# Changes to a minibinder for a phage gp6-like connector protein

The chemical problem at this site is to cover leucine, methionine and aromatic side chains while accommodating the charged residues around them. Nonpolar surface generally benefits from burial, whereas a charge needs water or a partner. The target is the phage gp6-like head-tail connector protein from Peptoanaerobacter stomatis, and the binder is a 63-residue miniprotein with two helices. All structures and binding outcomes here come from computation, and none is measured.

Target sequence: MFKVDYSYYKNEYGGKLSEGEFRPLCISACSLVDMYTFNRIKSDNVIDEVKNAVCELVDFINARTDEKIISSEKIGQGSVTYDTKYEKSLDNSAYDIVRKHLIHTGLMYRGK

Starting binder: NNSSSSSSKAAKKLLKQALKQDIKEQAREVQKQYEEAESEEEEEEYERESRRLIREFLRVILQ

Backbone model:
Amino acid sequence: MFKVDYSYYKNEYGGKLSEGEFRPLCISACSLVDMYTFNRIKSDNVIDEVKNAVCELVDFINARTDEKIISSEKIGQGSVTYDTKYEKSLDNSAYDIVRKHLIHTGLMYRGK
Amino acid sequence: NNSSSSSSKAAKKLLKQALKQDIKEQAREVQKQYEEAESEEEEEEYERESRRLIREFLRVILQ
Repeated sequence: MFKVDYSYYKNEYGGKLSEGEFRPLCISACSLVDMYTFNRIKSDNVIDEVKNAVCELVDFINARTDEKIISSEKIGQGSVTYDTKYEKSLDNSAYDIVRKHLIHTGLMYRGK
Repeated sequence: NNSSSSSSKAAKKLLKQALKQDIKEQAREVQKQYEEAESEEEEEEYERESRRLIREFLRVILQ
């Protein structure tokens, strides 16, 4: 799996999370990008568009983690499990982030 | 005294990591099946399965 450095997130992308907050979310964001790009990204050739997509996904996941925690406490665990509209909305939002950065790279060739 | 609650939190973290890894492995397998698909129907099926796995992954990472 490819990686994105914290120094890029902080200094090039302009992200606001600490390294400790960034690191675990970055692993999840890279996994998402791999799934949306059909594992086409090579670890020795990570272009800036990919790095920017990952950085924006890190911020996206961070924001939704707080929302999900509050929602889960309010409506219970079972209600979260049955909310397929929310899960589709998350997928569509994450897809739009990746597409915004990668649409012209060929990495999402058959992505709709 | 809530030592069994502390053990339960550690078990939940381990389960979450195992689920993330399992979903990633399934996604790789679906991508291989997509590359080997022989019809548009098979391609659409594997594409839907890939999106289902992404949604499951999002649900797991946001727990």

The binder's first helix runs past target S31, M35 and F38. Its second lays I54, F57, L58, I61 and L62 against the target and forms salt bridges to target E87, D91 and K112. Each design is compared with the parent sequence, meaning the best so far.

## Design 1: I54A, F57L

Looking at I54A with F57L, the predicted call is greatly reduced binding. Binder A54 still touches target M35 and Y36, and L57 keeps target S31, L32 and M35 but no longer reaches S28. Both side chains shrink, so thinner nonpolar coverage is a likely cause, though their shares cannot be separated.

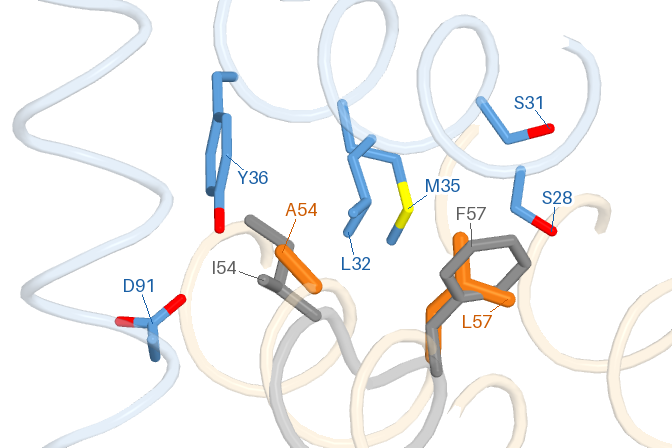
F57L and I54A beside target S28, L32, M35 and Y36, with old side chains gray, new ones orange and target residues blue. In every panel, a dashed line is a polar contact in that particular model; a bond that most other predictions lack is treated as absent in the text.

## Design 2: R28G, R51Q, L58M

In the R28G, R51Q, L58M variant, the binder's predicted hold is weaker. Neutral Q51 gives up the salt bridge to target D91, and binder R55 loses its own. M58 keeps target L32 but trades L90 and D91 for A94, while position 28 only grazes the target either way. Lost charge pairing may explain part of the decline.

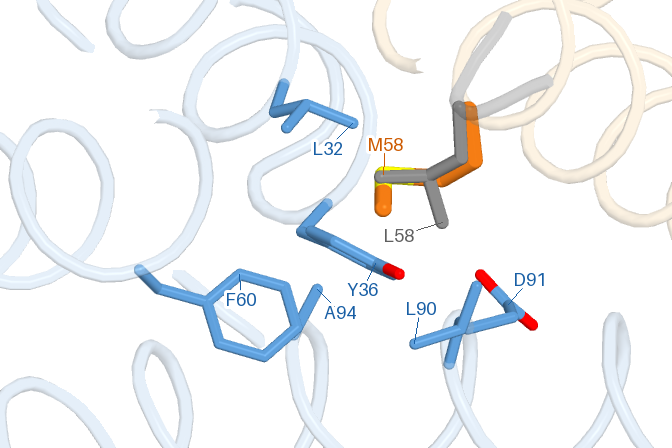
L58M among target L32, L90, D91 and A94.

## Design 3: F57R, Q63E

F57R with Q63E is expected to make the binder far inferior to the parent sequence. No reliable bound arrangement emerges. Q63 has no stable target contact to lose, so suspicion falls on replacing the ring that covers target L32 and M35 with a charged arginine.

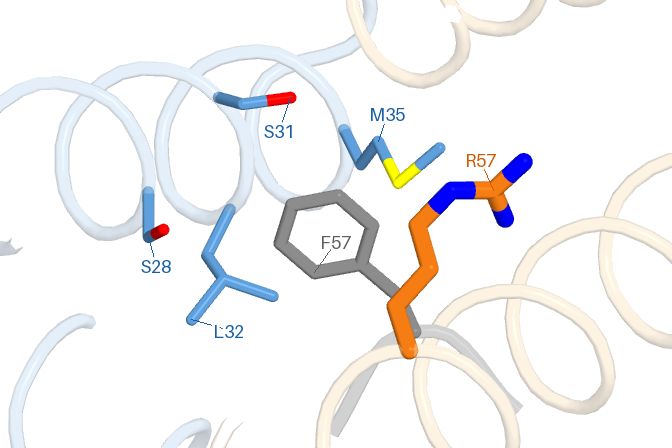
F57R with target S28, S31, L32 and M35.

## Design 4: S50G, L58E, L62K

For S50G, L58E and L62K, the prediction is sharply reduced binding. The binder's placement becomes uncertain. Charges replace two leucines that lie against target L32, I61 and L90, and E58 could also repel target D91. Glycine at the peripheral position 50 may additionally loosen the helix.

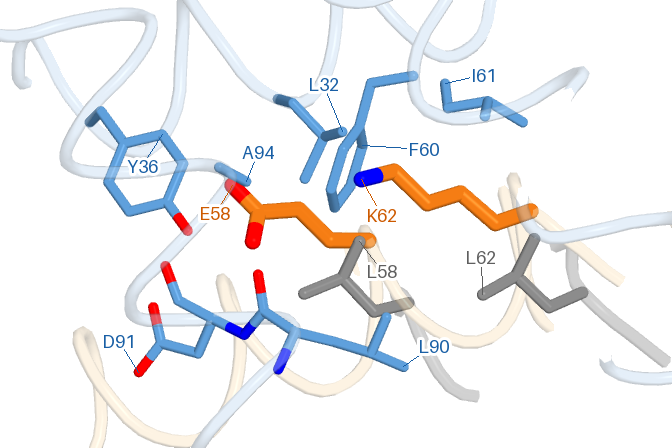
L58E and L62K laid onto the earlier design's pose, near target L32, I61, L90 and D91.

## Design 5: Y46L, E47Y, I61L

With Y46L, E47Y and I61L, the modelled hold is stronger. Y47 exchanges a salt bridge to target K112 for packing against target F38 and R110, whose ring and flat guanidinium suit an aromatic neighbor. Binder L61 keeps target S28 and I61, and position 46 stays off the interface. Binder Q31 also gains hydrogen bonds to target N39 and the F38 backbone.

The tyrosine is a plausible contributor, but no design isolates it. All three changes enter the parent sequence.

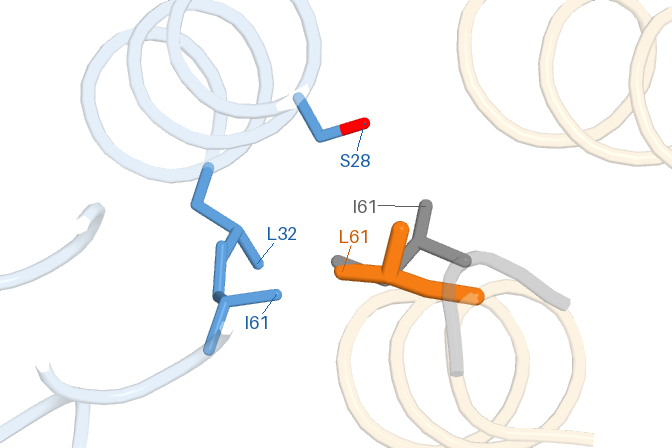
I61L beside target S28, L32 and I61.

## Design 6: K24R, R28F, L61R

In terms of predicted binding, K24R, R28F and L61R leave the binder below the parent sequence. R24 adds a salt bridge to target D34 and R61 a hydrogen bond to target S28, while F28 hardly engages. However, binder Q31 loses its bond to the target F38 backbone and its packing on N39. Those losses, or a charge beside the target's nonpolar I61, may outweigh the gains.

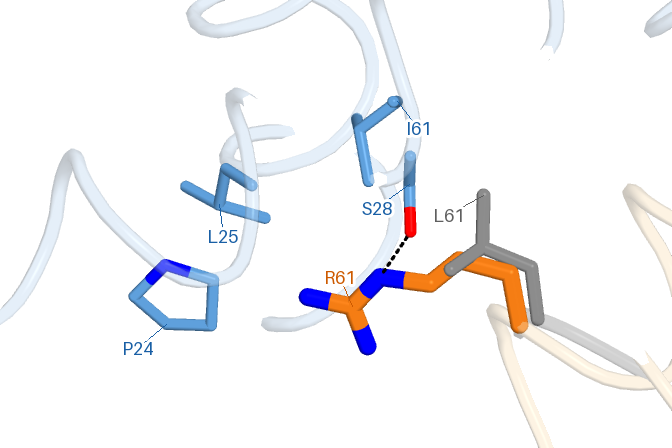
L61R near target L25, S28 and I61.

## Design 7: Q31P, L61F, Q63H

Next are Q31P, L61F and Q63H, predicted to reduce binding severely. The complex has no dependable geometry. Proline could distort the first helix where it meets target F38 and N39, and phenylalanine may fit poorly against target S28 and I61. The effect on binder residue 63's backbone bond to target K68 is unknown.

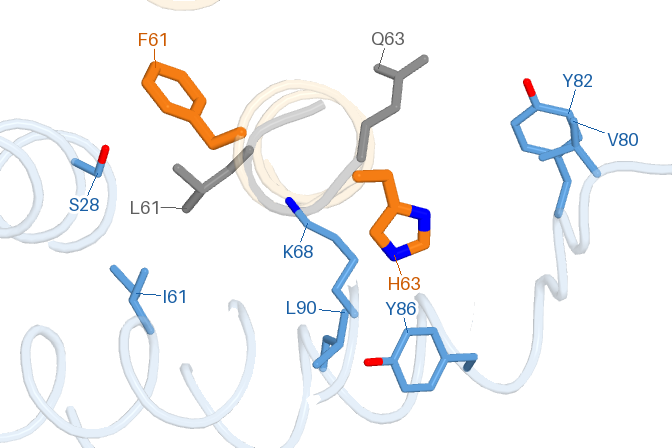
L61F and Q63H with target S28, I61 and K68.

## Design 8: Q31R, Y34F, L58F

In the Q31R, Y34F, L58F variant, the predicted hold is about unchanged. F58 keeps the leucine's partners and extends to target F60 and A94. Meanwhile R31 loses the glutamine's hydrogen bonds and approaches the like-charged target R40, and F34 loses the bond to the target R110 backbone. Gains and losses may cancel, or each may be small.

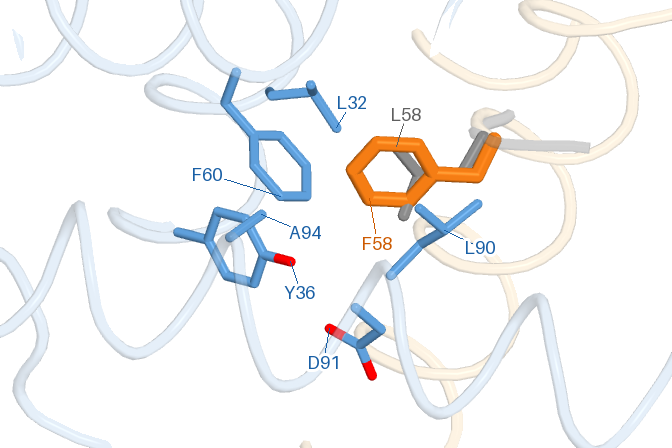
L58F among target L32, F60, L90 and A94.

## Design 9: E35D, A37S, L58F

E35D, A37S and L58F are expected to leave the binder on par with the parent sequence. Positions 35 and 37 relate to target K112 as before. F58 again reaches target F60 and A94, while binder L62 loses its backbone bond to target K68. The ring appears to fit without a clear benefit, and it is not retained.

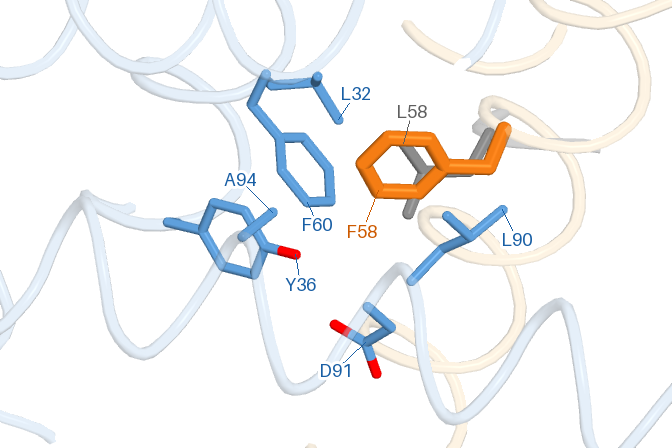
L58F with target Y36, F60, D91 and A94.

## Design 10: N2Q, E44D, L62S

For N2Q, E44D and L62S, the computed call is reduced binding. Position 2 stays off the interface, and D44 preserves the salt bridge to target R110. Small, polar S62 loses the leucine's packing on target R64 and L90 and its backbone bond to K68, making it the likeliest cause. Binder Q31 also parts from target N39.

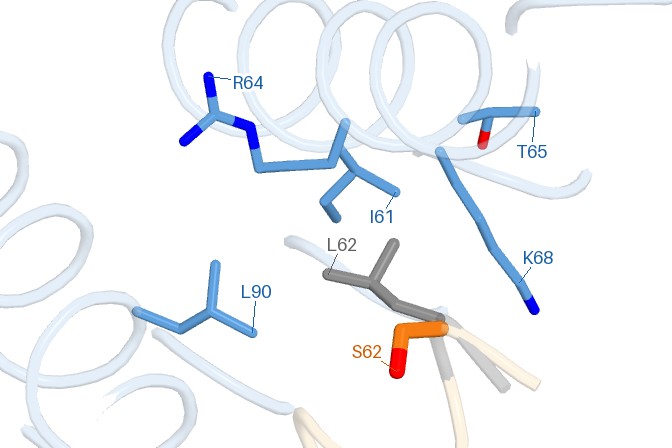
L62S near target R64, K68 and L90.

## Design 11: S3Y, K20T, R59Y

With S3Y, K20T and R59Y, the modelled hold stays roughly level. T20 drops the hydrogen bond to target S28, which binder F57 also stops touching. Y59 rests against target E87 without the arginine's salt bridge, and Y3 makes no lasting contact. These polar links seem dispensable, perhaps because water competes for them.

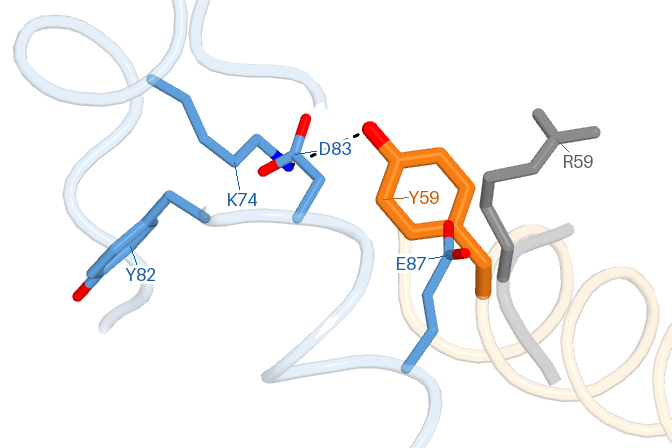
R59Y beside target Y82 and E87.

## Design 12: Q31Y, F57D

Q31Y with F57D is predicted to make the binder much worse than the parent sequence. Y31 packs against target M35, F38 and N39 and bonds to the M35 backbone. D57 keeps only M35 of the ring's partners, and binder K24 detaches from target S31. A short carboxylate is probably a poor cover for this largely nonpolar patch.

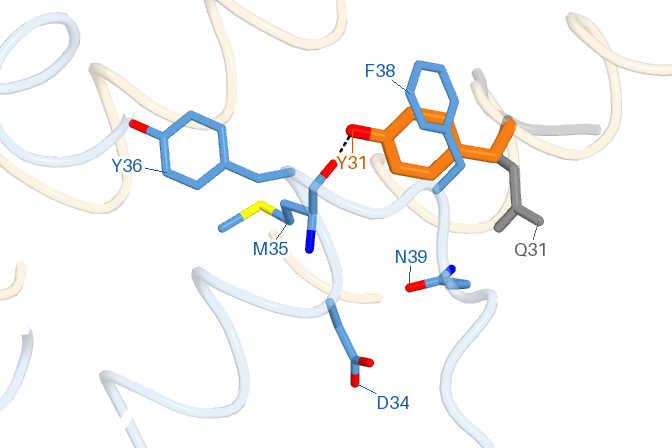
Q31Y with target M35, F38 and N39.

## Design 13: R55Y, L62V

Turning to R55Y and L62V, the predicted effect is reduced binding. Y55 hydrogen-bonds to target E87 but loses K88 and the salt bridge to D91. V62 still touches target R64 and L90 but loses the backbone bond to K68. Either the missing charge or valine's shorter reach and lower helix propensity could be responsible, despite some new packing nearby.

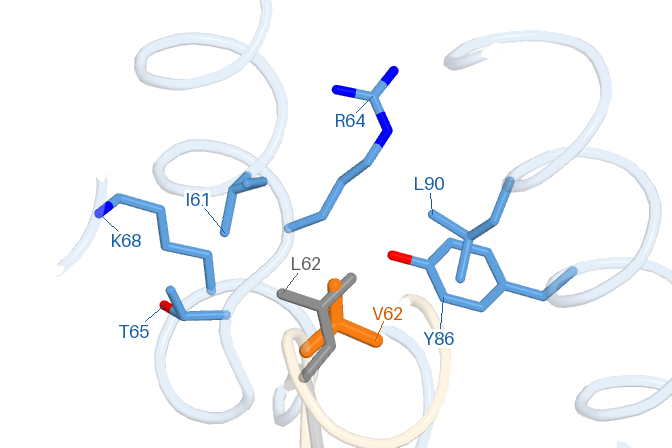
L62V near target R64, K68 and L90.

## Design 14: I54L, L61F, L62K

In the I54L, L61F, L62K variant, the predicted hold is far weaker. No trustworthy docking results. L54 alters the branching presented to target M35 and Y36, F61 adds bulk by target S28, and K62 brings a positive charge toward target R64 and K68. Both F61 and K62 appear in earlier large losses, but never alone.

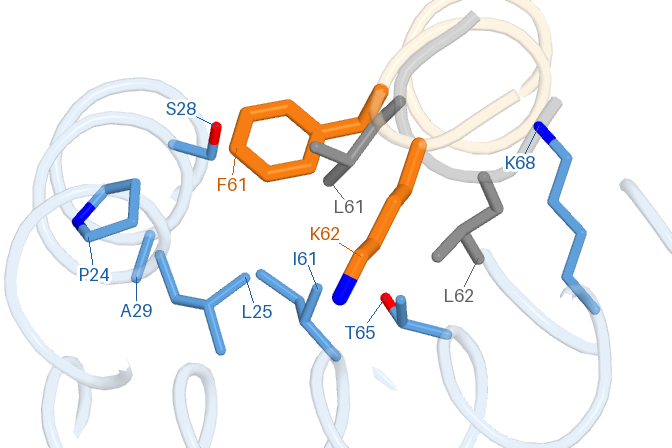
L61F and L62K laid onto the earlier design's pose, near target S28, I61 and K68.

## Design 15: N1R, E43V

N1R with E43V is expected to make the binder inferior to the parent sequence. Position 1 has no persistent target contact in either form. E43 lies along target K112 and pairs with its charge, whereas V43 only brushes it and R110. Removing an acid from this basic patch is the more direct explanation.

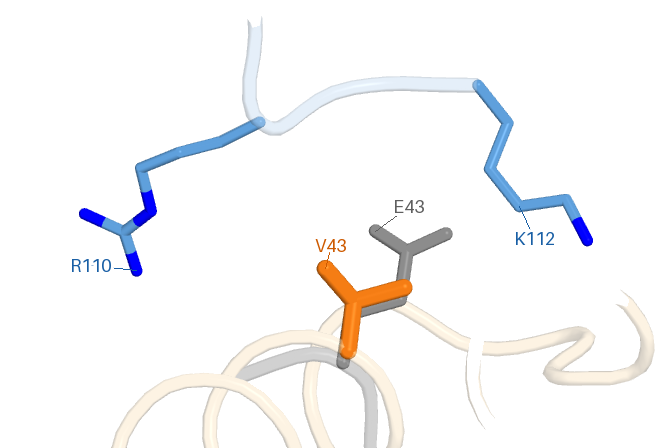
E43V beside target R110 and K112.

## Design 16: Q31Y, R59I, Q63L

For Q31Y, R59I and Q63L, the predicted call is essentially no effect on binding. Y31 packs on target F38 and N39 without the glutamine's hydrogen bonds. I59 touches target E87 without a salt bridge, and L63 releases target K68. Tolerance of Y31 here points to F57D as the main liability in design 12.

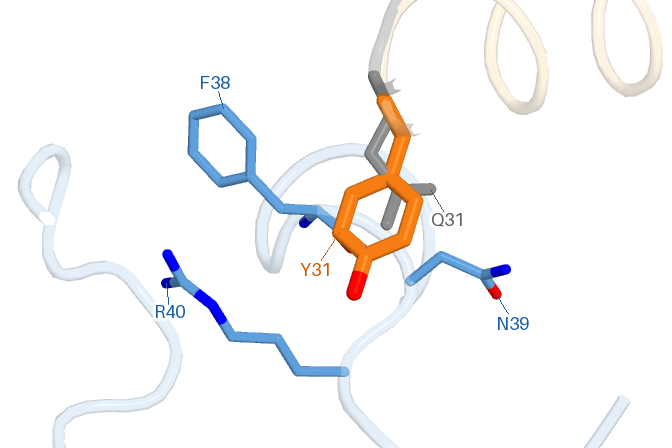
Q31Y with target F38, N39 and R40.

## Design 17: K20Q, Q31A

With K20Q and Q31A, the binder's predicted hold is stronger. Q20 only skims target S28, and A31 keeps target F38 while giving up the glutamine's hydrogen bonds. Binder E35 gains a salt bridge to target R40, and binder Y34 stops packing on target R110. Alanine may steady the helix or make room for the new pairing, but the contacts do not settle the cause. Both changes are kept.

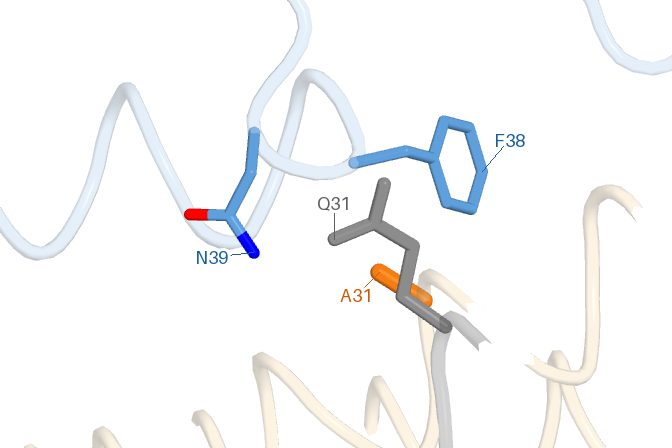
Q31A beside target F38 and N39.

## What this target wants from a binder

Design 17 is the best overall, carrying K20Q, Q31A, Y46L, E47Y and I61L. It is predicted to bind far better than the start, with a confidently modelled interface.

Final binder: NNSSSSSSKAAKKLLKQALQQDIKEQAREVAKQYEEAESEEEEEELYRESRRLIREFLRVLLQ

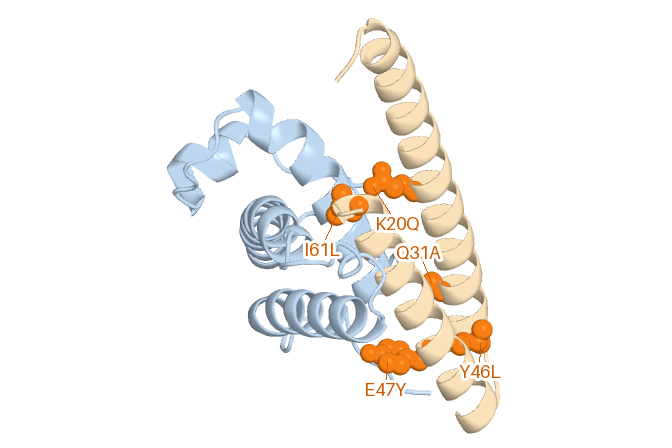
The final complex, with the target pale blue, the binder pale orange and side chains that differ from the start as orange spheres.

The predictions favor a nonpolar face on the binder's second helix: I54 on target M35 and Y36, phenylalanine at 57 over target L32 and M35, leucine or phenylalanine at 58, leucine at 61 against target I61, and leucine at 62 against target R64 and L90. Every design that replaces F57 or L62, or puts a charge on this face, fares worse, as do both with F61. Since changes come in groups, these assignments remain inferences.

Around that face, the predictions favor binder R51 and R55 facing target D91, an acid at 43 for target K112, and tyrosine at 47 against target F38 and R110. Binder positions 20, 31 and 59 appear more forgiving, with alanine at 31 in the best design and proline best avoided there. Added contacts alone do not ensure better predicted binding, so preserving the nonpolar fit and the charge pairs at D91 and K112 comes first.